The target is cytochrome P450 from Pseudomonadota.

Target sequence: MNELEEVKTCEAQLRLAMLSSDVEGLSALIDEGLVFTGPDGSVLGKAQDLSAHQSGLLKLERLDVLSCDLHRVENMVFTTTKAKLVGRFGDMRIDGIHAYTRLWSRASGQWQVVAGQVGRIA

Starting nanobody, numbered sequentially along the chain: EVQLVESGGGLVQAGGSLRLFCAASGFTVRNEIMAWLRQAPGKRREWVALILPGDVTFYADSVKDRFTISRDNAKNTVSLQMNSLKPEDTAIYFCARNLSPDDWLWGQGTQVTVSS

All structures and binding outcomes here come from computational prediction, and none has been measured in an experiment.

The first mutant, p.Val56Ser + p.Ser100Gln, is predicted to bind far worse than the starting design. The nanobody's Val56, in CDR2, rests against Gln48 on a target helix, while Ser100 in CDR3 only grazes the target's Gln54. After the swaps, the model cannot place the nanobody reliably. Serine may offer too little nonpolar surface to cover Gln48, though the larger side chain at 100 could also be responsible. The starting sequence remains the working design.

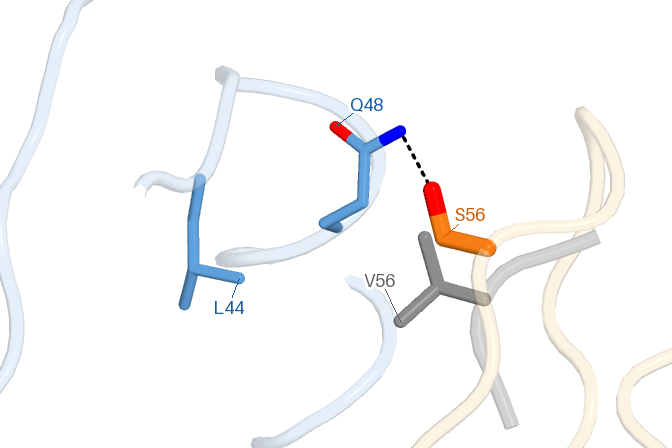
The p.Val56Ser swap beside target Leu44 and Gln48, with the old side chain in gray, the new one in orange and target residues in blue. Here and below, any dashes link polar atoms that lie close in one sampled model; the text follows the consensus of the predictions, so the two can differ.

With p.Leu99Ile + p.Ser100Arg, the mutant comes out ahead in the prediction. Both CDR3 residues previously just skimmed the target's Gln54. Ile99 now makes a backbone hydrogen bond to it, while Arg100 stays as peripheral as serine was. Since the bond uses the main chain, the pair may help by adjusting how the loop lies. Both swaps enter the working design.

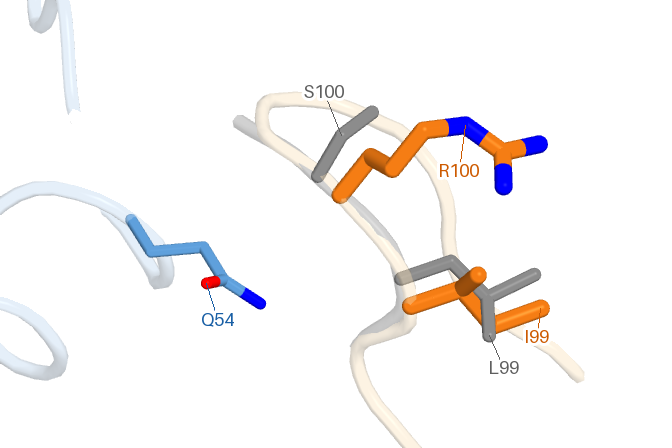
The p.Leu99Ile and p.Arg100-forming p.Ser100Arg swaps next to target Gln54.

The predicted effect of p.Gly54Ile + p.Arg100Ser is strongly negative. The nanobody's Gly54 sits in CDR2 at the edge of the target's Gln48, and Arg100 lightly brushes the target's Gln54. The mutant has no dependable docking position. The starting design docked with serine at 100, which casts suspicion on Ile54: glycine allows backbone turns that a branched residue resists. Neither swap is kept.

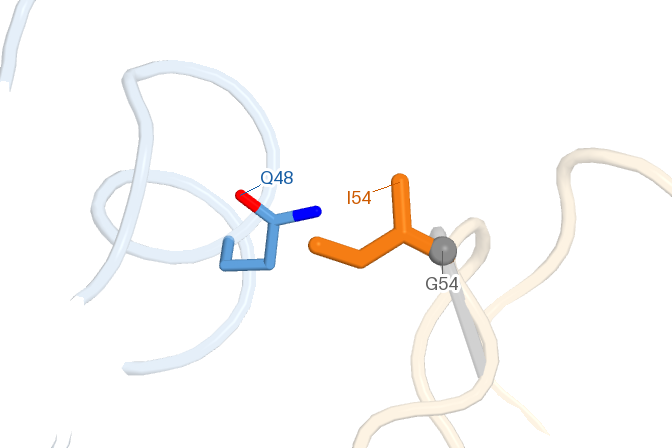
The p.Gly54Ile swap near target Gln48, laid onto the working design's pose.

Next, p.Asn98Glu + p.Pro101Gly is expected to hurt badly. In the working design, CDR3's Asn98 hydrogen-bonds to the target's Gln54 and presses against both it and Ser55, while Pro101 also leans on Gln54. No convincing complex forms after the swaps. Glutamate is longer than asparagine and cannot donate a side-chain hydrogen bond, and glycine removes proline's surface and stiffness, so either could unsettle the loop. The pair is dropped.

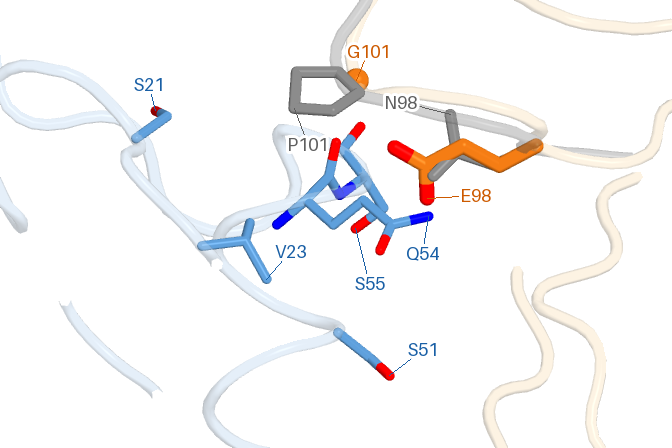
The p.Asn98Glu and p.Pro101Gly swaps overlaid on the earlier pose, with target Ser21, Gln54 and Ser55.

The mutant p.Asn98Tyr + p.Arg100Lys falls far behind in the prediction, and its placement on the target is uncertain. Lysine preserves the positive charge at a position that hardly reaches the target's Gln54. Tyrosine is the more drastic change, putting a large ring where a small amide fits against target Gln54 and Ser55, and so is the likelier cause. The working design is unchanged.

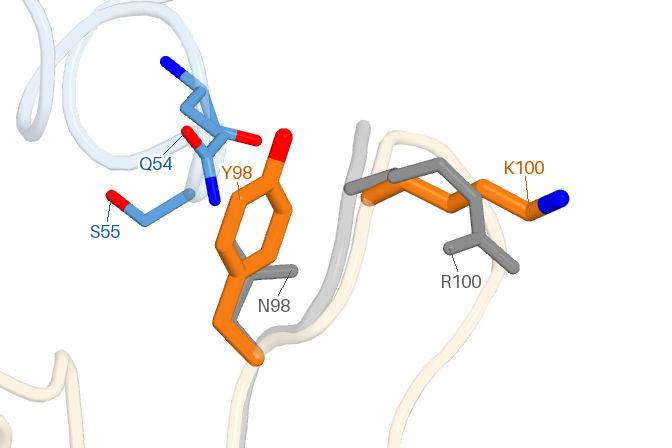
The p.Asn98Tyr and p.Arg100Lys swaps by target Gln54 and Ser55, shown on the earlier pose.

In CDR2, p.Leu52Phe + p.Pro53Phe is predicted to be severely deleterious. The nanobody's Leu52 lies across Gln48 and Ser51, a turn apart on the target helix, and the backbone of Pro53 hydrogen-bonds to Gln48. With the phenylalanines, the model finds no trustworthy arrangement. The rings may be too bulky for this surface, and losing proline may move the backbone that makes the bond. Both are discarded.

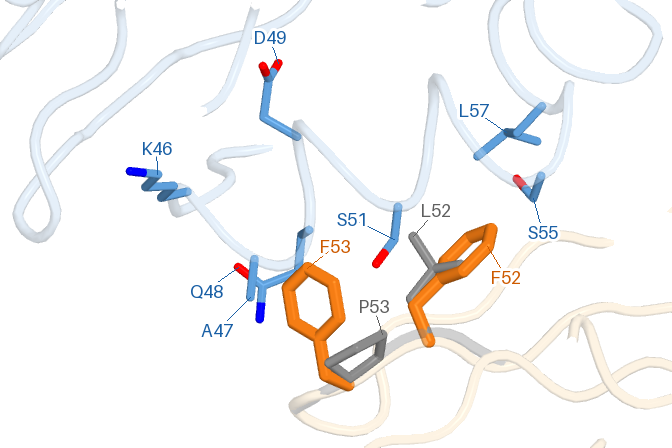
The p.Leu52Phe and p.Pro53Phe swaps superimposed on the earlier pose, near target Ala47, Gln48 and Ser51.

Making p.Phe58Trp + p.Trp104Phe has a large negative predicted effect. Phe58 in CDR2 covers the target's Leu57 and Phe89, a hydrophobic patch well suited to an aromatic ring, and Trp104 in CDR3 rests on the target's Ser55. Although both positions stay aromatic, the docking becomes unreliable. Ring size and shape probably matter at one or both sites, and the working design keeps its original rings.

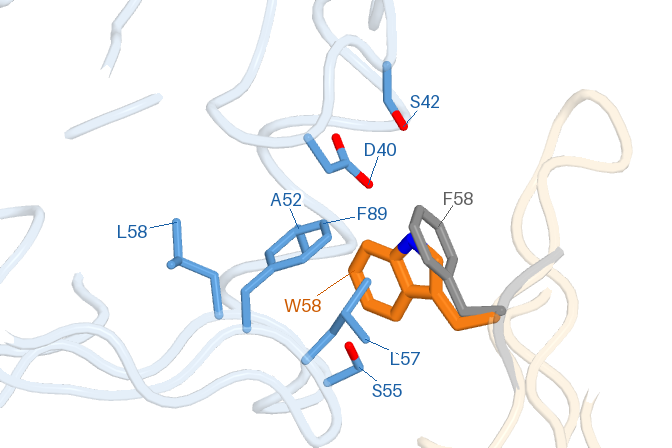
The p.Phe58Trp swap on the earlier pose, among target residues including Ser55, Leu57 and Phe89.

The combination p.Asn98His + p.Pro101Gly is predicted to bind much worse and is set aside. Both positions engage the target's Gln54 beforehand, and afterward no clear binding mode emerges. Histidine can donate and accept hydrogen bonds as asparagine does, but its ring holds those atoms in different places. Because Gly101 also accompanied Glu98, this result cannot separate the two positions.

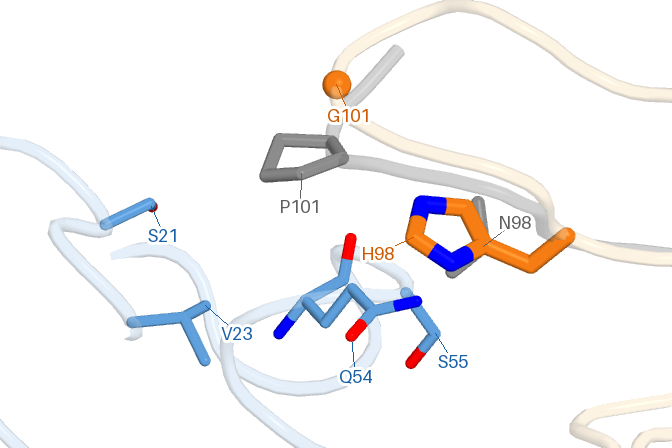
The p.Asn98His and p.Pro101Gly swaps laid onto the earlier pose, with target Ser21, Val23, Gln54 and Ser55.

For p.Leu52His + p.Pro101Asn, the prediction is a steep decline, with no well-defined complex. The swaps replace the nonpolar side chains that lie on target Gln48 and Ser51 (from CDR2) and on target Gln54 (from CDR3). Polar target residues do not always call for polar partners: glutamine has a hydrocarbon stem that a nonpolar group can cover, which may be what is lost here. Neither swap is adopted.

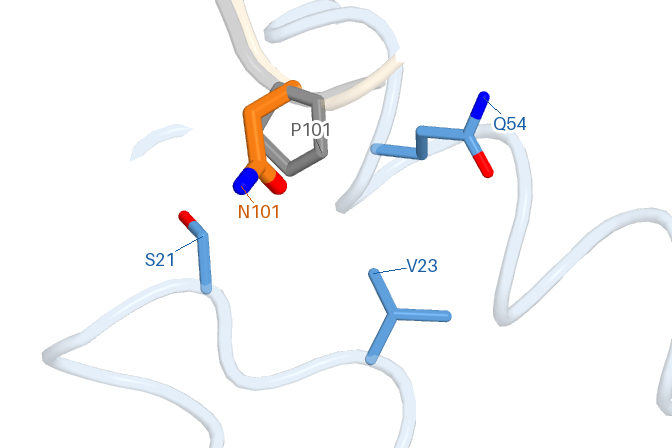
The p.Pro101Asn swap near target Ser21, Val23 and Gln54, placed on the earlier pose.

The CDR2 pair p.Leu52Ile + p.Val56Leu is predicted to be beneficial. Ile52 holds the same contacts with target Gln48 and Ser51 that leucine had. Leu56 sits more loosely on Gln48 than valine did but just reaches Leu44 on a target strand, and the nanobody's Ile33 loses a contact with target Ser55. These contacts do not explain the gain, though both positions notably stay aliphatic. The two swaps join Ile99 and Arg100 in the working design.

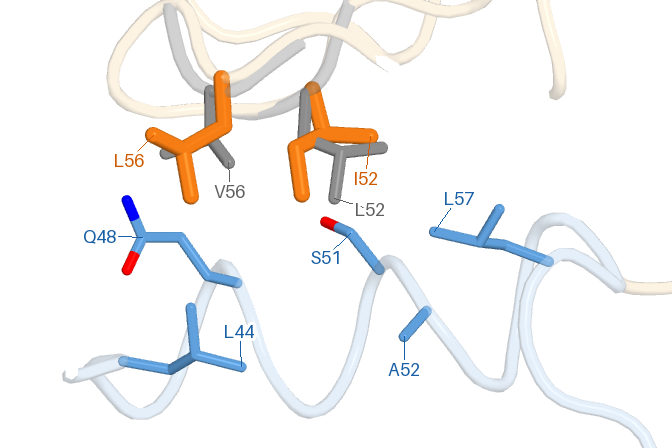
The p.Leu52Ile and p.Val56Leu swaps with target Leu44, Gln48 and Ser51.

The mutant p.Ile52Pro + p.Gly54Lys comes out far behind in the prediction. Where Ile52 sat firmly on target Gln48 and Ser51, proline only skims them and Ala47, and Lys54 makes a glancing contact with Ala47 instead of Gln48.

The whole nanobody shifts. Its Asp55 gains a hydrogen bond to the backbone of target Ala47, and its Trp47 picks up target Leu57. However, Trp47 loses its hydrogen bond and packing with target Asp91, Leu50 leaves target Ser55, and the nanobody's Glu46 approaches the similarly negative Asp91. Reshaping CDR2 seems to cost contacts well beyond the loop, and the swaps are rejected.

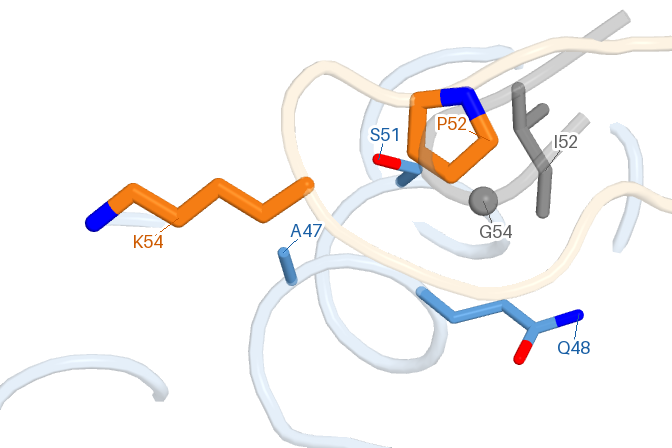
The p.Ile52Pro and p.Gly54Lys swaps beside target Ala47, Gln48 and Ser51.

Back in CDR3, p.Ile99Leu + p.Pro101Val is expected to help. Restoring Leu99 gives up the backbone hydrogen bond to target Gln54 and leaves only a light touch. Pro101 was resting on Gln54, and Val101 keeps that contact while also reaching Ser21 in a target loop. The wider coverage may account for the gain, and the lost bond appears dispensable. Both swaps are carried into the working design.

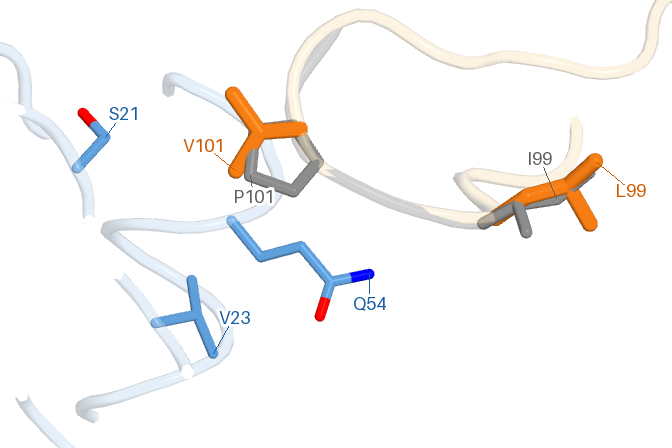
The p.Pro101Val and p.Ile99Leu swaps with target Ser21, Val23 and Gln54.

With p.Gly54Tyr + p.Val101Ile, predicted binding drops sharply and the nanobody has no secure position. Isoleucine adds just one carbon to the valine that contacts target Ser21 and Gln54, though that could be too much in a snug site. Tyrosine replaces the glycine bordering target Gln48. Every mutant so far that replaces this glycine has fared poorly, hinting that CDR2 needs its smallness or flexibility. The working design stands.

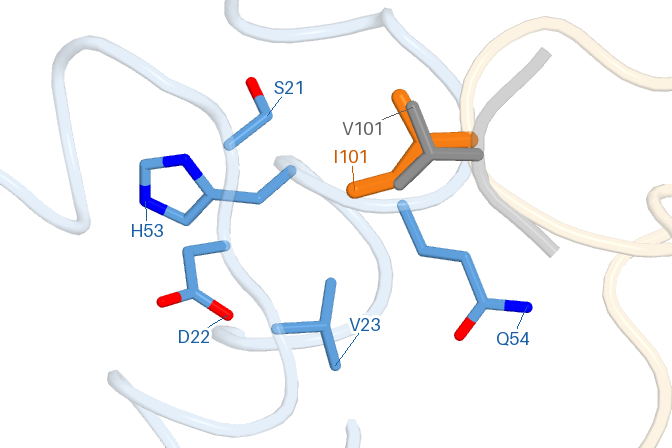
The p.Val101Ile swap among target Ser21, Asp22, Val23, His53 and Gln54.

The predicted effect of p.Leu50Phe + p.Asp102Ile is heavily negative. CDR2's Leu50 fits against target Ser55 and Leu57, where the helix gives way to a loop, while CDR3's Asp102 is only marginally in contact with target Gln54. The mutant yields no credible docking. Phenylalanine may crowd the leucine's site, or a greasy residue in place of aspartate may change how CDR3 folds. Neither is retained.

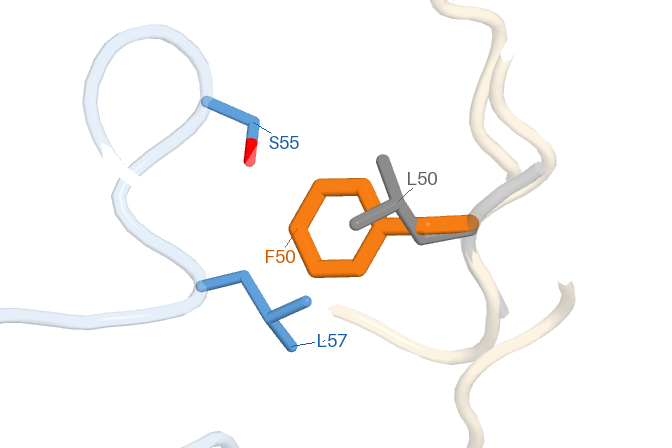
The p.Leu50Phe swap against target Ser55 and Leu57, overlaid on the earlier pose.

The mutant p.Phe58Leu + p.Asn98Glu is predicted to bind far worse, and the model cannot settle on a complex. Leucine remains hydrophobic but lacks the flat face that Phe58 presents to target Leu57 and Phe89. Glutamate again replaces the amide that hydrogen-bonds to target Gln54. Since Glu98 also appeared in an earlier poor mutant, this says little about Leu58 alone. The pair goes no further.

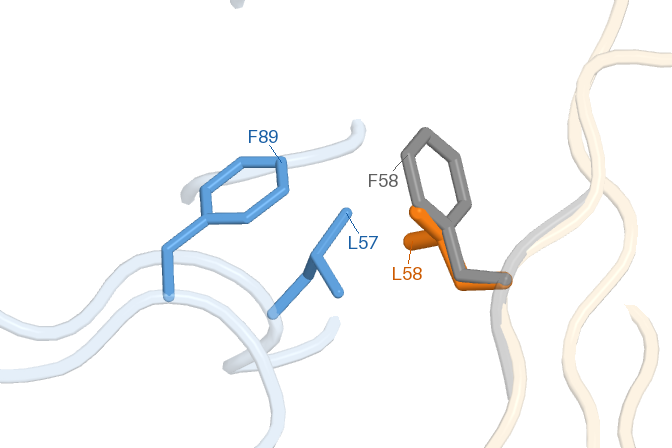
The p.Phe58Leu swap by target Leu57 and Phe89, shown on the earlier pose.

A double histidine mutant, p.Leu50His + p.Asn98His, is predicted to be strongly deleterious. Leu50 gives the target's Leu57 a nonpolar partner and also touches Ser55, while Asn98 bonds to the neighboring target Gln54. A polar ring at either position could disturb this short stretch, and with both present no reliable pose remains. The working design keeps leucine and asparagine.

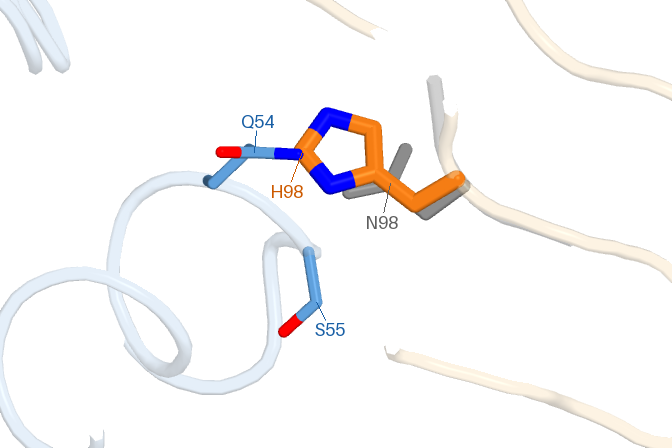
The p.Asn98His swap near target Gln54 and Ser55, placed on the earlier pose.

Pairing p.Ile33Val + p.Asn98His is also expected to hurt greatly. Ile33, in CDR1, lies against target Ser51 and Gln54, so it shares Gln54 with the nanobody's Asn98. Valine shortens it by a single carbon, yet the docking is again uncertain. His98 has now fared badly with three different partners, making it the stronger suspect, although it never appears alone. Both swaps are left out.

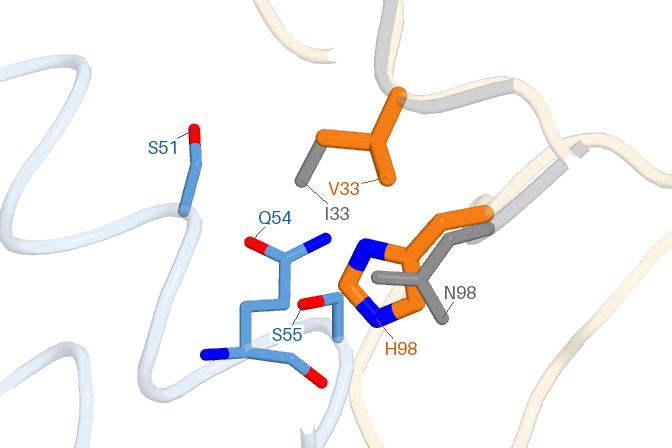
The p.Asn98His and p.Ile33Val swaps on the earlier pose, with target Ser51, Gln54 and Ser55.

In the prediction, p.Asn98Thr + p.Val101His lands well behind, by a large margin, and lacks a convincing binding mode. Threonine is small and polar, but its hydroxyl may not reach target Gln54 as asparagine's amide does. Histidine brings a wider, more polar group to the spot where valine meets target Ser21 and Gln54. Either could spoil the fit, and the working design stays as it is.

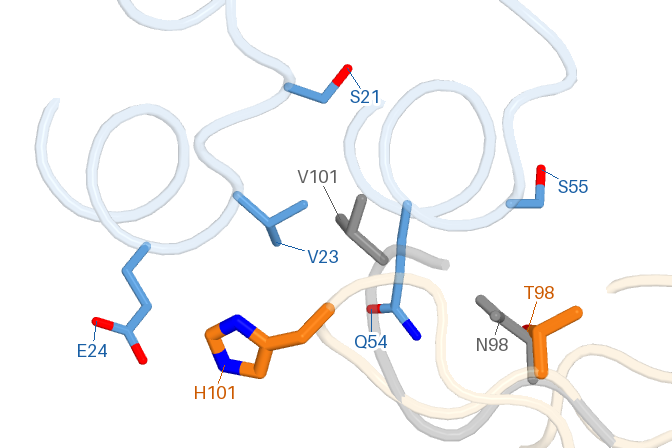
The p.Val101His and p.Asn98Thr swaps laid onto the earlier pose, near target Ser21, Val23, Gln54 and Ser55.

The mutant p.Leu56Gln + p.Asn98Asp is predicted to bind much worse, with no dependable placement, and is not kept. Leu56 now rests on target Gln48, and glutamine makes that position polar, as serine did earlier. Aspartate nearly matches asparagine's shape but adds a negative charge and loses the hydrogen bond donor. That suggests target Gln54 needs a neutral amide partner, though the change at 56 could equally explain the result.

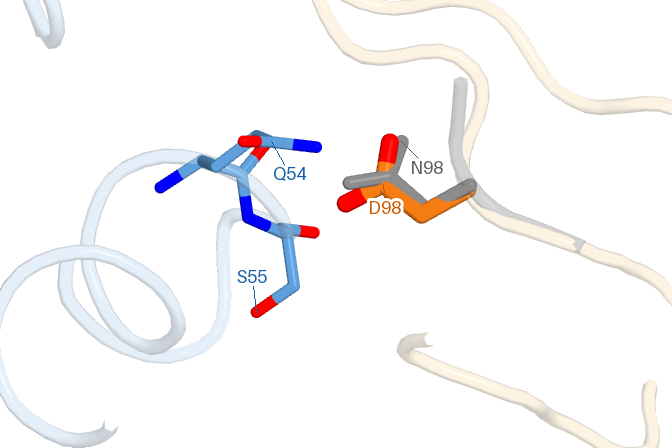
The p.Asn98Asp swap beside target Gln54 and Ser55, superimposed on the earlier pose.

The best design overall is the working design that emerged from p.Ile99Leu + p.Pro101Val. It differs from the start by p.Leu52Ile + p.Val56Leu + p.Ser100Arg + p.Pro101Val, with position 99 back at leucine. It is predicted to bind far better than the starting nanobody, and its interface is modelled with confidence.

Final sequence: EVQLVESGGGLVQAGGSLRLFCAASGFTVRNEIMAWLRQAPGKRREWVALIIPGDLTFYADSVKDRFTISRDNAKNTVSLQMNSLKPEDTAIYFCARNLRVDDWLWGQGTQVTVSS

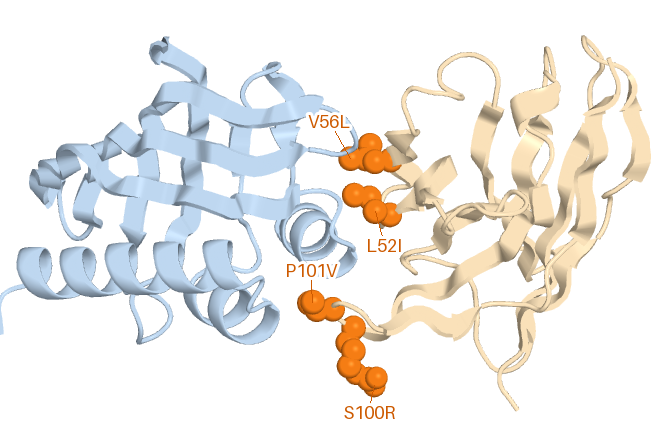
The whole final complex, with the target in pale blue, the nanobody in pale orange and the side chains that differ from the start as orange spheres.

On this target, the predictions favor compact, mostly nonpolar side chains laid along the helix from Ala47 to Ser55. In the nanobody, Ile52 and Leu56 cover target Gln48, Ile52 and Ile33 meet Ser51, and Val101 spans Gln54 and Ser21. Pro53 rests on target Ala47 and hydrogen-bonds to Gln48 through its backbone. The favored polar partner for target Gln54 is Asn98, and every mutant that replaces it is predicted to bind far worse.

Past the helix, the favored design has Leu50 on target Ser55 and Leu57, Trp104 on Ser55, and Phe58 on the Leu57 and Phe89 patch. Framework residues Trp47 and Asp61 hold the target loop around Asp91, although Asp61 brings a like charge close to it. Neither was varied.

The predictions argue against replacing the nanobody's Gly54 or Asn98, placing rings at 50 or 52, enlarging 101 beyond valine, making 52, 56 or 101 polar, and resizing the aromatics at 58 and 104. Because every mutant carries two swaps, these are patterns across mutants rather than proven effects of single residues. The predicted gains come from modest reshaping of nonpolar side chains, along with an arginine at the rim, while Asn98 and the aromatic contacts stay in place.